Client: Which surface of the target does this minibinder cover?

Consultant: A mostly helical patch of aromatic and aliphatic side chains, bordered by charged residues and a strand. It belongs to a photolyase/cryptochrome alpha/beta domain-containing protein from Chloroflexineae. All the structures and binding effects we discuss are computed predictions, not experimental measurements.

Client: Here is the target sequence: MSGGIVWLHGDSLSPTDPALVANPTAPAVFVFDEPFLATAQLSFKRLFFLYECALEAIAGRVGSIRRGVVVDEVRAFAAEHQALTVHVTASVAPRFREYVAALRAGGLQVMIYEPPAFVMWRGEPPRRFSAFWRRVAAEALQAGNSAPSLPATEEE

And the starting binder, our first template: MKLKFKPSMTGDDLIEMLEANGVTEEDQKEAFRLLLDYYQNQGKTPKNPVELRKAFVETVEEMMDQ

A model of the two together, with the target as the first chain:
Amino acid sequence: MSGGIVWLHGDSLSPTDPALVANPTAPAVFVFDEPFLATAQLSFKRLFFLYECALEAIAGRVGSIRRGVVVDEVRAFAAEHQALTVHVTASVAPRFREYVAALRAGGLQVMIYEPPAFVMWRGEPPRRFSAFWRRVAAEALQAGNSAPSLPATEEE
Amino acid sequence: MKLKFKPSMTGDDLIEMLEANGVTEEDQKEAFRLLLDYYQNQGKTPKNPVELRKAFVETVEEMMDQ
Repeated sequence: MSGGIVWLHGDSLSPTDPALVANPTAPAVFVFDEPFLATAQLSFKRLFFLYECALEAIAGRVGSIRRGVVVDEVRAFAAEHQALTVHVTASVAPRFREYVAALRAGGLQVMIYEPPAFVMWRGEPPRRFSAFWRRVAAEALQAGNSAPSLPATEEE
Repeated sequence: MKLKFKPSMTGDDLIEMLEANGVTEEDQKEAFRLLLDYYQNQGKTPKNPVELRKAFVETVEEMMDQ
């Protein structure tokens, strides 16, 4: 039933990623996006934390953590596992859509999963997002817990 | 260069130790790139965070020696 690989990215890098959960035996790949990182100027501490998150996300399955051009590395990983399907959780980043289009143009089926919604109380003021954002960006990630999907602060 | 790694060290502990030994953030990033290439070329991943941190320290030691 489940086949293919899981593509993990910084906007959904946790063991609870919907694509991972839906495909418990699929090999998984995370790619440090070198062209993006060349301009993003992330700190070493942030880069190392992302590696640790990726290790946690792929724990207990066949996995690979790579650096390079995302489309090329995902395509190569799929070929290594004789997979024709890439399972991936959606990101709001514009380059995500470009990468999905490129993977599809190369002949891969791309199954896109919805990220878990943040817990949003009906009628809650936007102020809670600002406080949450500042804590996650500055301190909460340091605590070592799985972070929720954060489309704006991760690699991607 | 010889660095004192302890399995109980966090990432913050490692960074503090590296900076105290003159390993700049640019050196840290270069060693990190080398470590990524090593694992990618071997088709491996570290088994756990302790192994990752130990391997990173070893990469820094090797890089700083040449």

What happens with D12A+E25K+D37N?

Consultant: Binder Asp12 and Asp37 form salt bridges with target Lys45 and Arg67, and binder Glu25 hydrogen-bonds to the backbone of target Phe44. Predicted affinity falls sharply. Asn37 still hydrogen-bonds to Arg67, but Ala12 and Lys25 make no lasting contact. Losing these acidic groups probably hurts, though their shares cannot be separated.

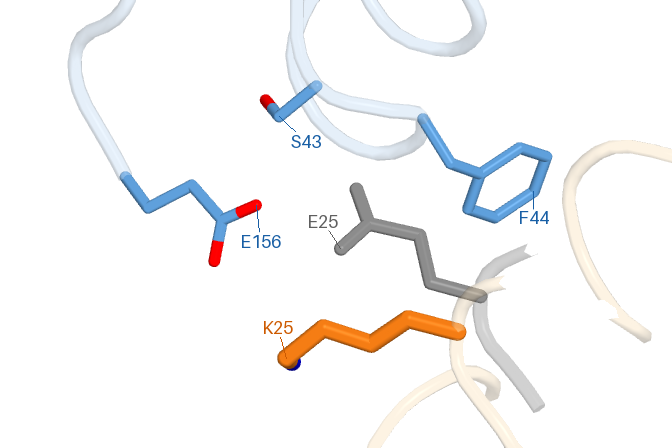
E25K is shown with target Ser43, Phe44 and Glu156, with the old side chain gray, the new one orange and target residues blue. Each close-up shows one of several predicted models, with close polar atoms joined by dashes; a bond that most other predictions lack is treated as absent in the text.

Client: What about Q40D+R53F?

Consultant: Binder Gln40 lies against target Arg66 and hydrogen-bonds to target Glu73 and the Arg67 backbone. Binder Arg53 rests on target Phe48 and pairs with target Glu52. The mutant is predicted to bind far more weakly. Asp40 only grazes Arg67, while Phe53 touches Phe48 and Glu52 without a salt bridge, suggesting that packing cannot replace the lost polar bonds.

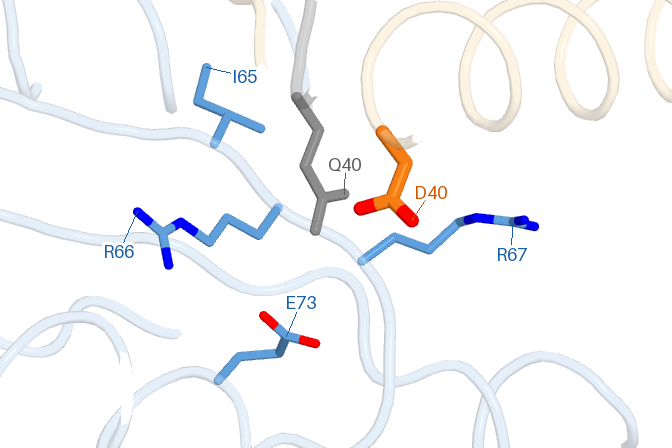
Q40D is shown with target Ile65, Arg66, Arg67 and Glu73.

Client: And I15Y+L36A+Y39N?

Consultant: Binder Ile15 contacts target Phe44 and Lys45, binder Leu36 sits among target Phe32, Tyr51 and Arg67, and binder Tyr39 brushes Tyr51. Predicted affinity falls steeply. Tyr15 keeps its partners and Asn39 hydrogen-bonds to Tyr51, but Ala36 scarcely reaches the target and binder Asp12 loses its salt bridge. A gap at position 36 may contribute.

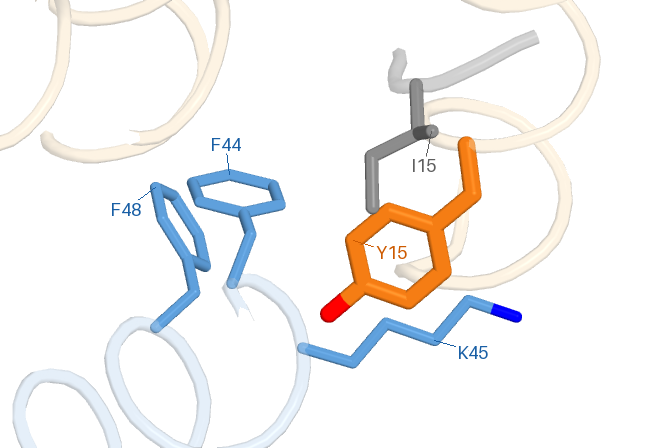
I15Y appears beside target Phe44, Lys45 and Phe48.

Client: How does E25R+L52Y fare?

Consultant: Binder Glu25 holds the backbone of target Phe44, and binder Leu52 touches target Phe48, Tyr51 and Leu55. Predicted affinity is about unchanged, so the template stays. Arg25 loses its hold, while Tyr52 adds contact with target Glu52 and binder Arg33 bonds to the backbone of target Leu37. Gains may offset the loss.

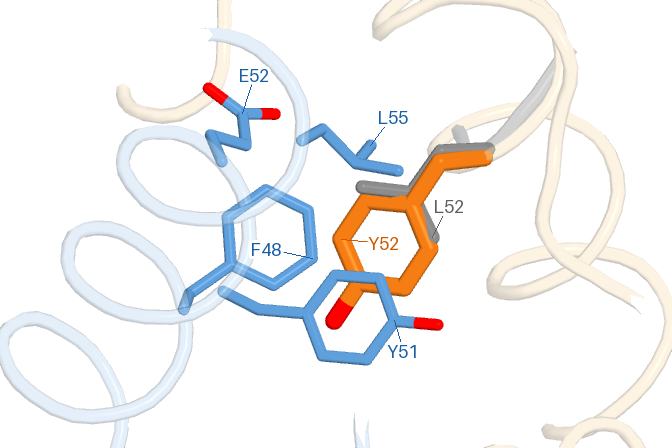
L52Y appears with target Phe48, Tyr51, Glu52 and Leu55.

Client: What does Q28M+G43K do?

Consultant: Binder Gln28 leans on target Phe44, while binder Gly43, in a loop, has no stable partner. This mutant is predicted to bind more tightly and becomes the template. Met28 stays on Phe44, binder Glu25 now also packs there, and Lys43 just reaches target Glu80. Nonpolar methionine may suit the ring, but neither swap is isolated.

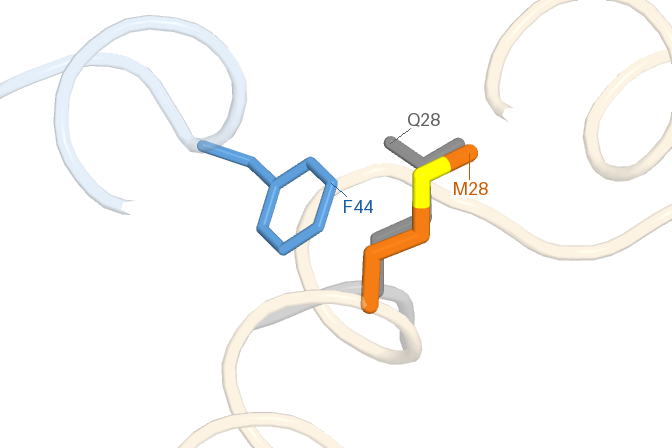
Q28M is drawn beside target Phe44.

Client: And E25L+K43H?

Consultant: Binder Glu25 both touches target Phe44 and bonds to its backbone, while binder Lys43 grazes target Glu80. Predicted affinity falls a long way. Neither new residue keeps contact, and binder Lys29 slips off target Ser43 and Phe44. Leucine's side chain cannot accept a hydrogen bond, a plausible cause.

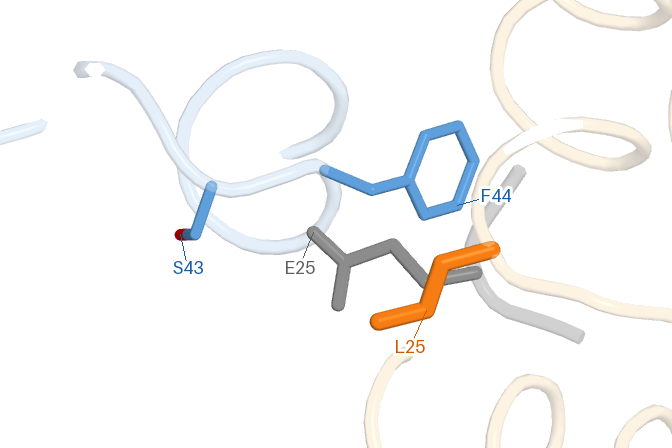
E25L is shown with target Ser43 and Phe44.

Client: What about F32I+Y39W+Q40D?

Consultant: Binder Phe32 nestles among target Phe32, Phe44, Leu47, Phe48 and Tyr51. Binder Tyr39 skims Tyr51, and binder Gln40 engages target Arg66, Arg67 and Glu73. The mutant is predicted to bind more weakly. Ile32 retains only Phe44 and Phe48, Trp39 remains marginal, and Asp40 forms a salt bridge with Arg67. Thinner hydrophobic packing may outweigh that bridge and new contacts from binder Pro49.

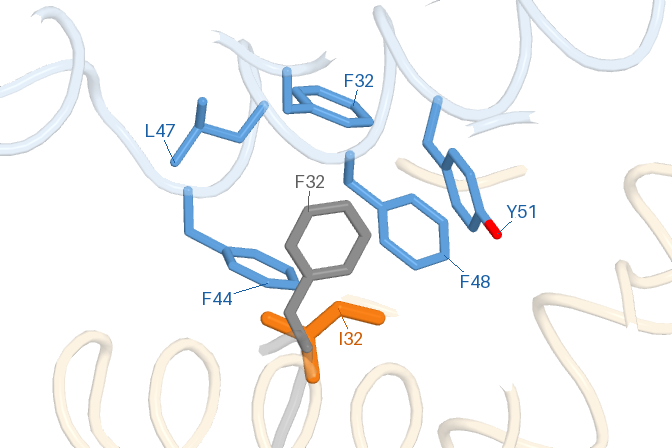
F32I is drawn among target Phe32, Phe44, Leu47, Phe48 and Tyr51.

Client: How does I15L+N48K fare?

Consultant: Binder Ile15 lies against target Phe44 and Lys45, and binder Asn48 brushes target Leu55. Predicted affinity falls sharply. Leu15 keeps the same partners and Lys48 loses only a faint touch, so the contacts do not explain a drop this large.

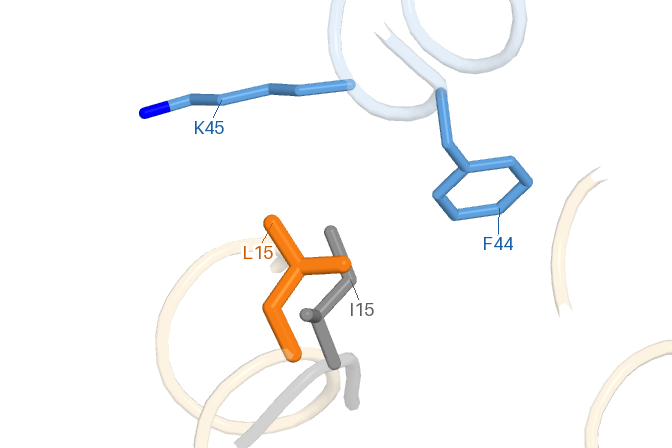
I15L appears beside target Phe44 and Lys45.

Client: What happens with L52A?

Consultant: Binder Leu52, on the third helix, touches target Phe48, Tyr51 and Leu55. Predicted affinity rises, and this becomes the template. Ala52 touches only Tyr51, and binder Arg33 gains a backbone hydrogen bond with target Arg67 as binder Gln40 loses its own. A smaller residue may let the binder settle differently, though the earlier mutant with tyrosine here suggests that bulk can be accommodated.

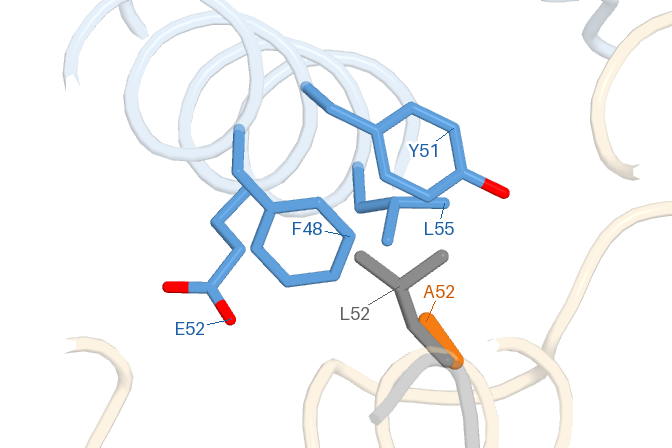
L52A is shown with target Phe48, Tyr51, Glu52 and Leu55.

Client: And M28A+L36V?

Consultant: Binder Met28 rests on target Phe44, and binder Leu36 on target Phe32, Tyr51 and Arg67. Predicted affinity holds roughly level, and the template is kept. Ala28 still touches Phe44, joined by binder Leu18, while Val36 trades target Phe32 for Arg66. The packing seems to rearrange around the smaller side chains.

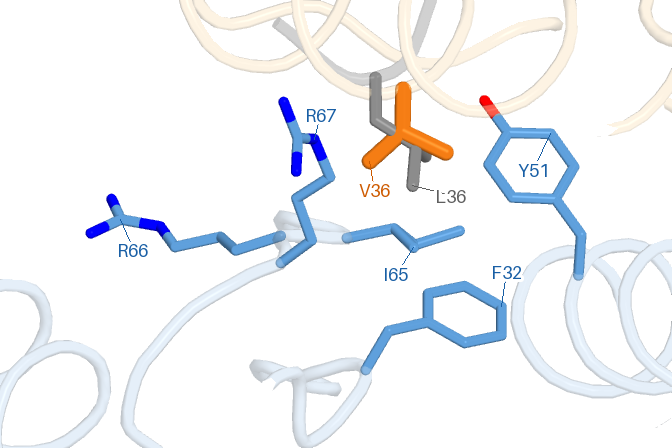
L36V appears with target Phe32, Tyr51, Ile65, Arg66 and Arg67.

Client: What does P46M do?

Consultant: Binder Pro46, in the loop before the third helix, sits against target Leu55. The mutant is predicted to bind much more weakly. Met46 still touches Leu55, but binder Arg33 loses its backbone hydrogen bond with target Arg67. Proline restricts backbone motion, so its value may lie in shaping the loop.

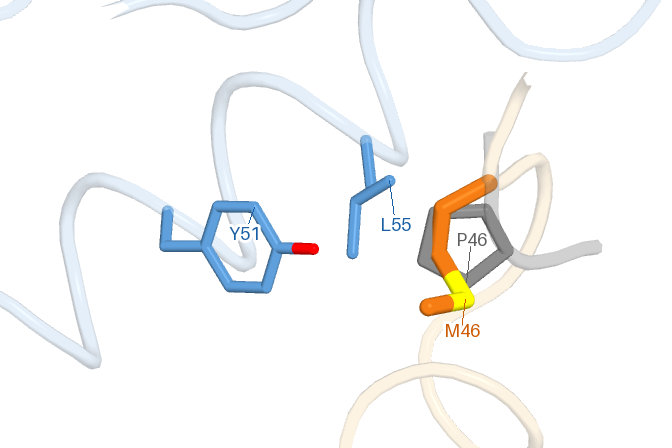
P46M is drawn with target Tyr51 and Leu55.

Client: What about E25A?

Consultant: Binder Glu25, early in the second helix, contacts target Phe44 and hydrogen-bonds to its backbone. Predicted affinity falls steeply. Ala25 makes no lasting contact, and the backbone bond between binder Arg33 and target Arg67 goes too. This lone swap points to the carboxylate as an anchor, whose loss was presumably compensated in E25R+L52Y.

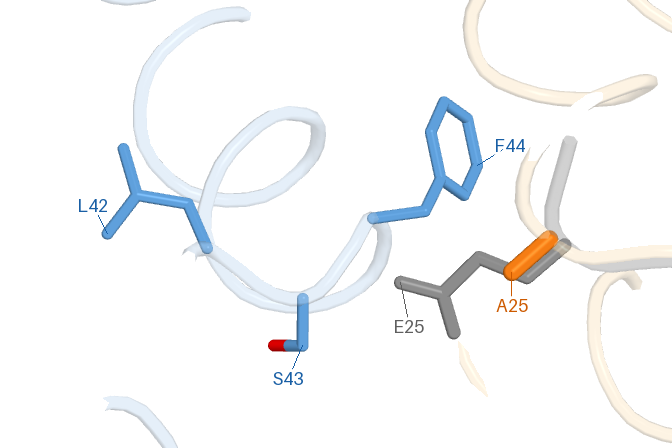
E25A is shown with target Leu42, Ser43 and Phe44.

Client: And E19K+T45S?

Consultant: Binder Glu19 has no regular target partner, while binder Thr45 hydrogen-bonds to the backbone of target Gly63. Predicted affinity falls. Lys19 stays unengaged, and Ser45 loses the bond, merely brushing target Leu55 and Ile58. Threonine's methyl group may help orient its hydroxyl, although the charge reversal could also matter.

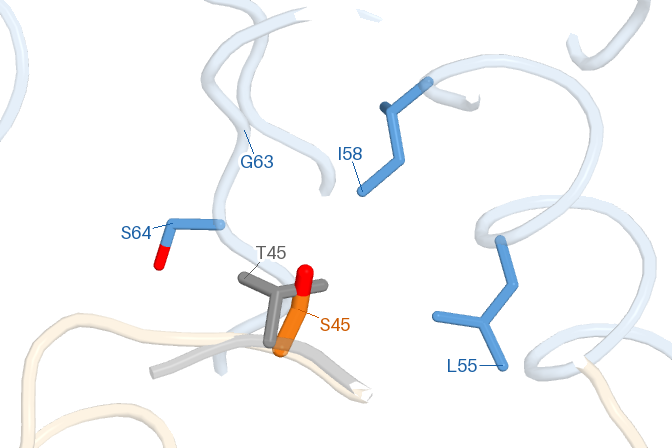
T45S appears with target Leu55, Ile58, Gly63 and Ser64.

Client: How does K6D+K29Y+L35F fare?

Consultant: Binder Lys29 lies along target Ser43, Phe44 and Leu47 and bonds to the backbone of target Leu42. Binder Leu35 grazes target Tyr51, and binder Lys6 has no stable partner. The mutant is predicted to bind more tightly and becomes the template. Tyr29 keeps the backbone bond and covers target Leu37, Ala40, Phe44 and Leu47, while Phe35 settles against Tyr51 and Asp6 stays unengaged. Binder Glu16 also takes over from Asp12 in the salt bridge with target Lys45. The rings probably bury more hydrophobic surface, but credit belongs to the set.

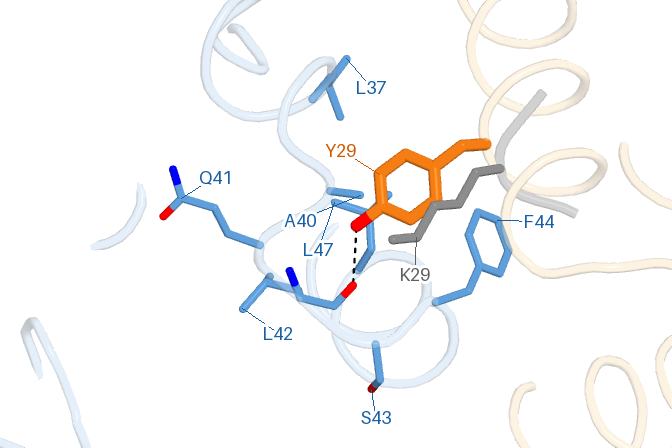
K29Y is drawn with target residues including Leu37, Ala40, Leu42, Phe44 and Leu47.

Client: What happens with D12N+R33Q+R53A?

Consultant: Binder Asp12 touches target Lys45. Binder Arg33 pairs with target Glu34, bonds to the target's Leu37 backbone and lies against the like-charged target Arg67. Binder Arg53 engages target Phe48 and Glu52. Predicted affinity falls. Asn12 and Gln33 hydrogen-bond to Lys45 and Arg67, and Ala53 hardly reaches Phe48. Losing the salt bridges of binder Glu16, Arg33 and Arg53 probably outweighs any relief from repulsion.

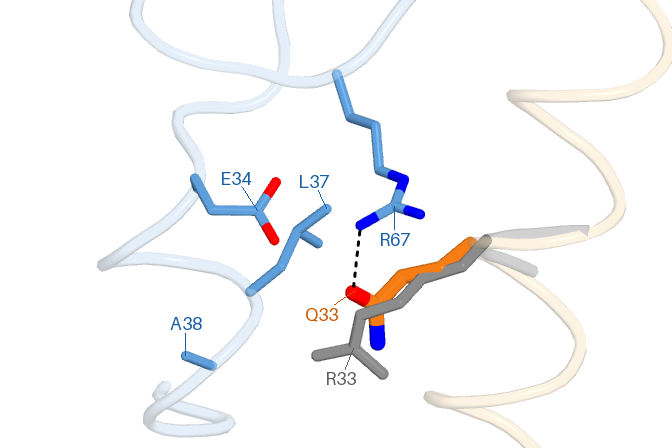
R33Q is shown with target Glu34, Leu37, Ala38 and Arg67.

Client: And G11R+Y29T+F32Y?

Consultant: Binder Gly11 skims target Phe48 and Glu52, while binder Tyr29 and Phe32 cover the hydrophobic patch around target Leu37, Phe44 and Leu47. This mutant is predicted to bind far more weakly. Arg11 gains packing and a salt bridge with Glu52, and Tyr32 keeps most partners and bonds to the Leu47 backbone, but Thr29 only brushes Phe44. The missing ring at 29, or a hydroxyl in nonpolar surroundings at 32, may be responsible.

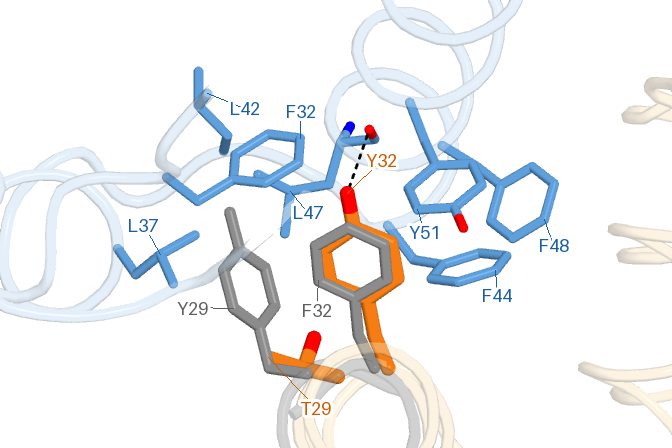
F32Y and Y29T appear with target Phe32, Leu37, Leu42, Phe44, Leu47, Phe48 and Tyr51.

Client: What does P46K do?

Consultant: Binder Pro46 rests on target Leu55. Predicted affinity falls sharply. Lys46 only grazes target Tyr51 and Leu55, binder Thr45 loses its bond to target Gly63, and binder Tyr29 and Leu36 shed some packing. As with methionine, the result suggests that proline's rigidity matters.

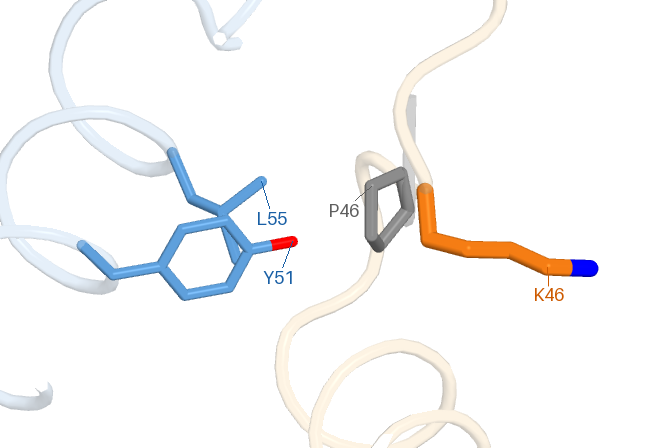
P46K is drawn beside target Tyr51 and Leu55.

Client: What about E25P+F35Y+R53Q?

Consultant: Binder Glu25 touches target Ser43 and bonds to the target's Phe44 backbone. Binder Phe35 meets target Tyr51, and binder Arg53 meets target Phe48 and Glu52. The mutant is predicted to bind much more weakly. Pro25 loses contact, Tyr35 adds a hydrogen bond to Tyr51, and Gln53 reduces the Glu52 salt bridge to a hydrogen bond. Binder Glu16 also leaves target Lys45. Given E25A, the missing glutamate probably contributes.

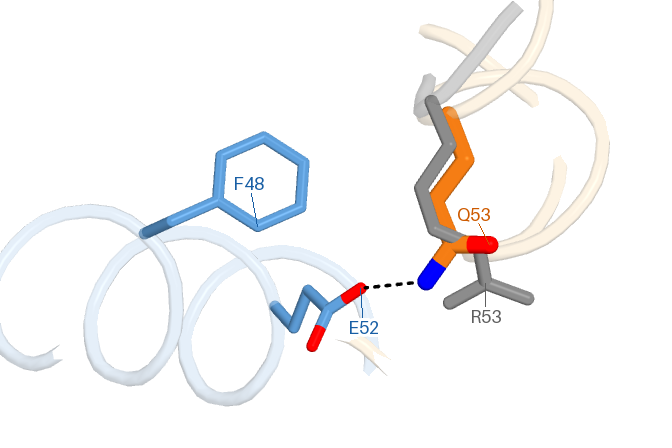
R53Q is shown with target Phe48 and Glu52.

Client: Which design comes out best overall?

Consultant: The template carrying K6D+Q28M+K29Y+L35F+G43K+L52A. It is predicted to bind far more tightly than the starting binder, and its interface is modelled with confidence.

Its sequence is: MKLKFDPSMTGDDLIEMLEANGVTEEDMYEAFRLFLDYYQNQKKTPKNPVEARKAFVETVEEMMDQ

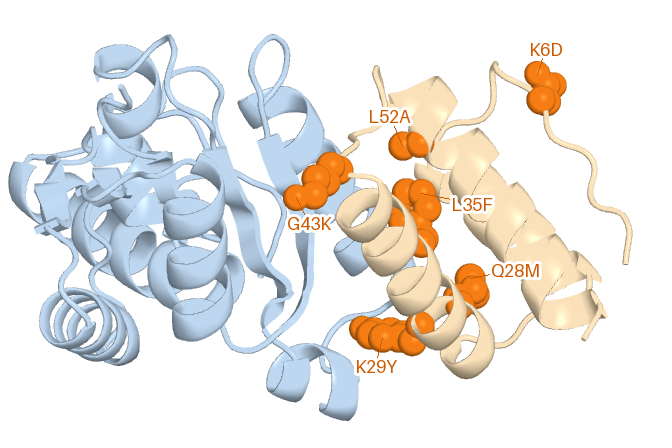
The whole final complex shows the target in pale blue and the binder in pale orange, with side chains that differ from the start as orange spheres.

Client: So what does this target want from a binder?

Consultant: The predictions favor a hydrophobic face over target Phe44, Leu47, Phe48 and Tyr51. On the binder, that means Phe32 at the center, aromatic rings at 29, 35 and 56, and nonpolar side chains at 15, 28 and 36. Positions 28 and 36 tolerate some trimming together, and at 52 alanine is preferred to leucine.

Around that face, they favor polar anchors: binder Glu25 and Thr45 for the backbones of target Phe44 and Gly63, and binder Gln40 for target Glu73. Binder Glu16 and Asp37 complement target Lys45 and Arg67, while binder Arg33 and Arg53 complement target Glu34 and Glu52.

The clearest things to avoid are replacing binder Pro46 and removing the carboxylate at 25, since lone swaps there sharply lower predicted affinity. Combined swaps also argue, less directly, against shrinking binder Tyr29, altering binder Ile15 or Phe32, shortening binder Gln40 or giving up the salt bridges. Added contacts alone do not ensure tighter predicted binding.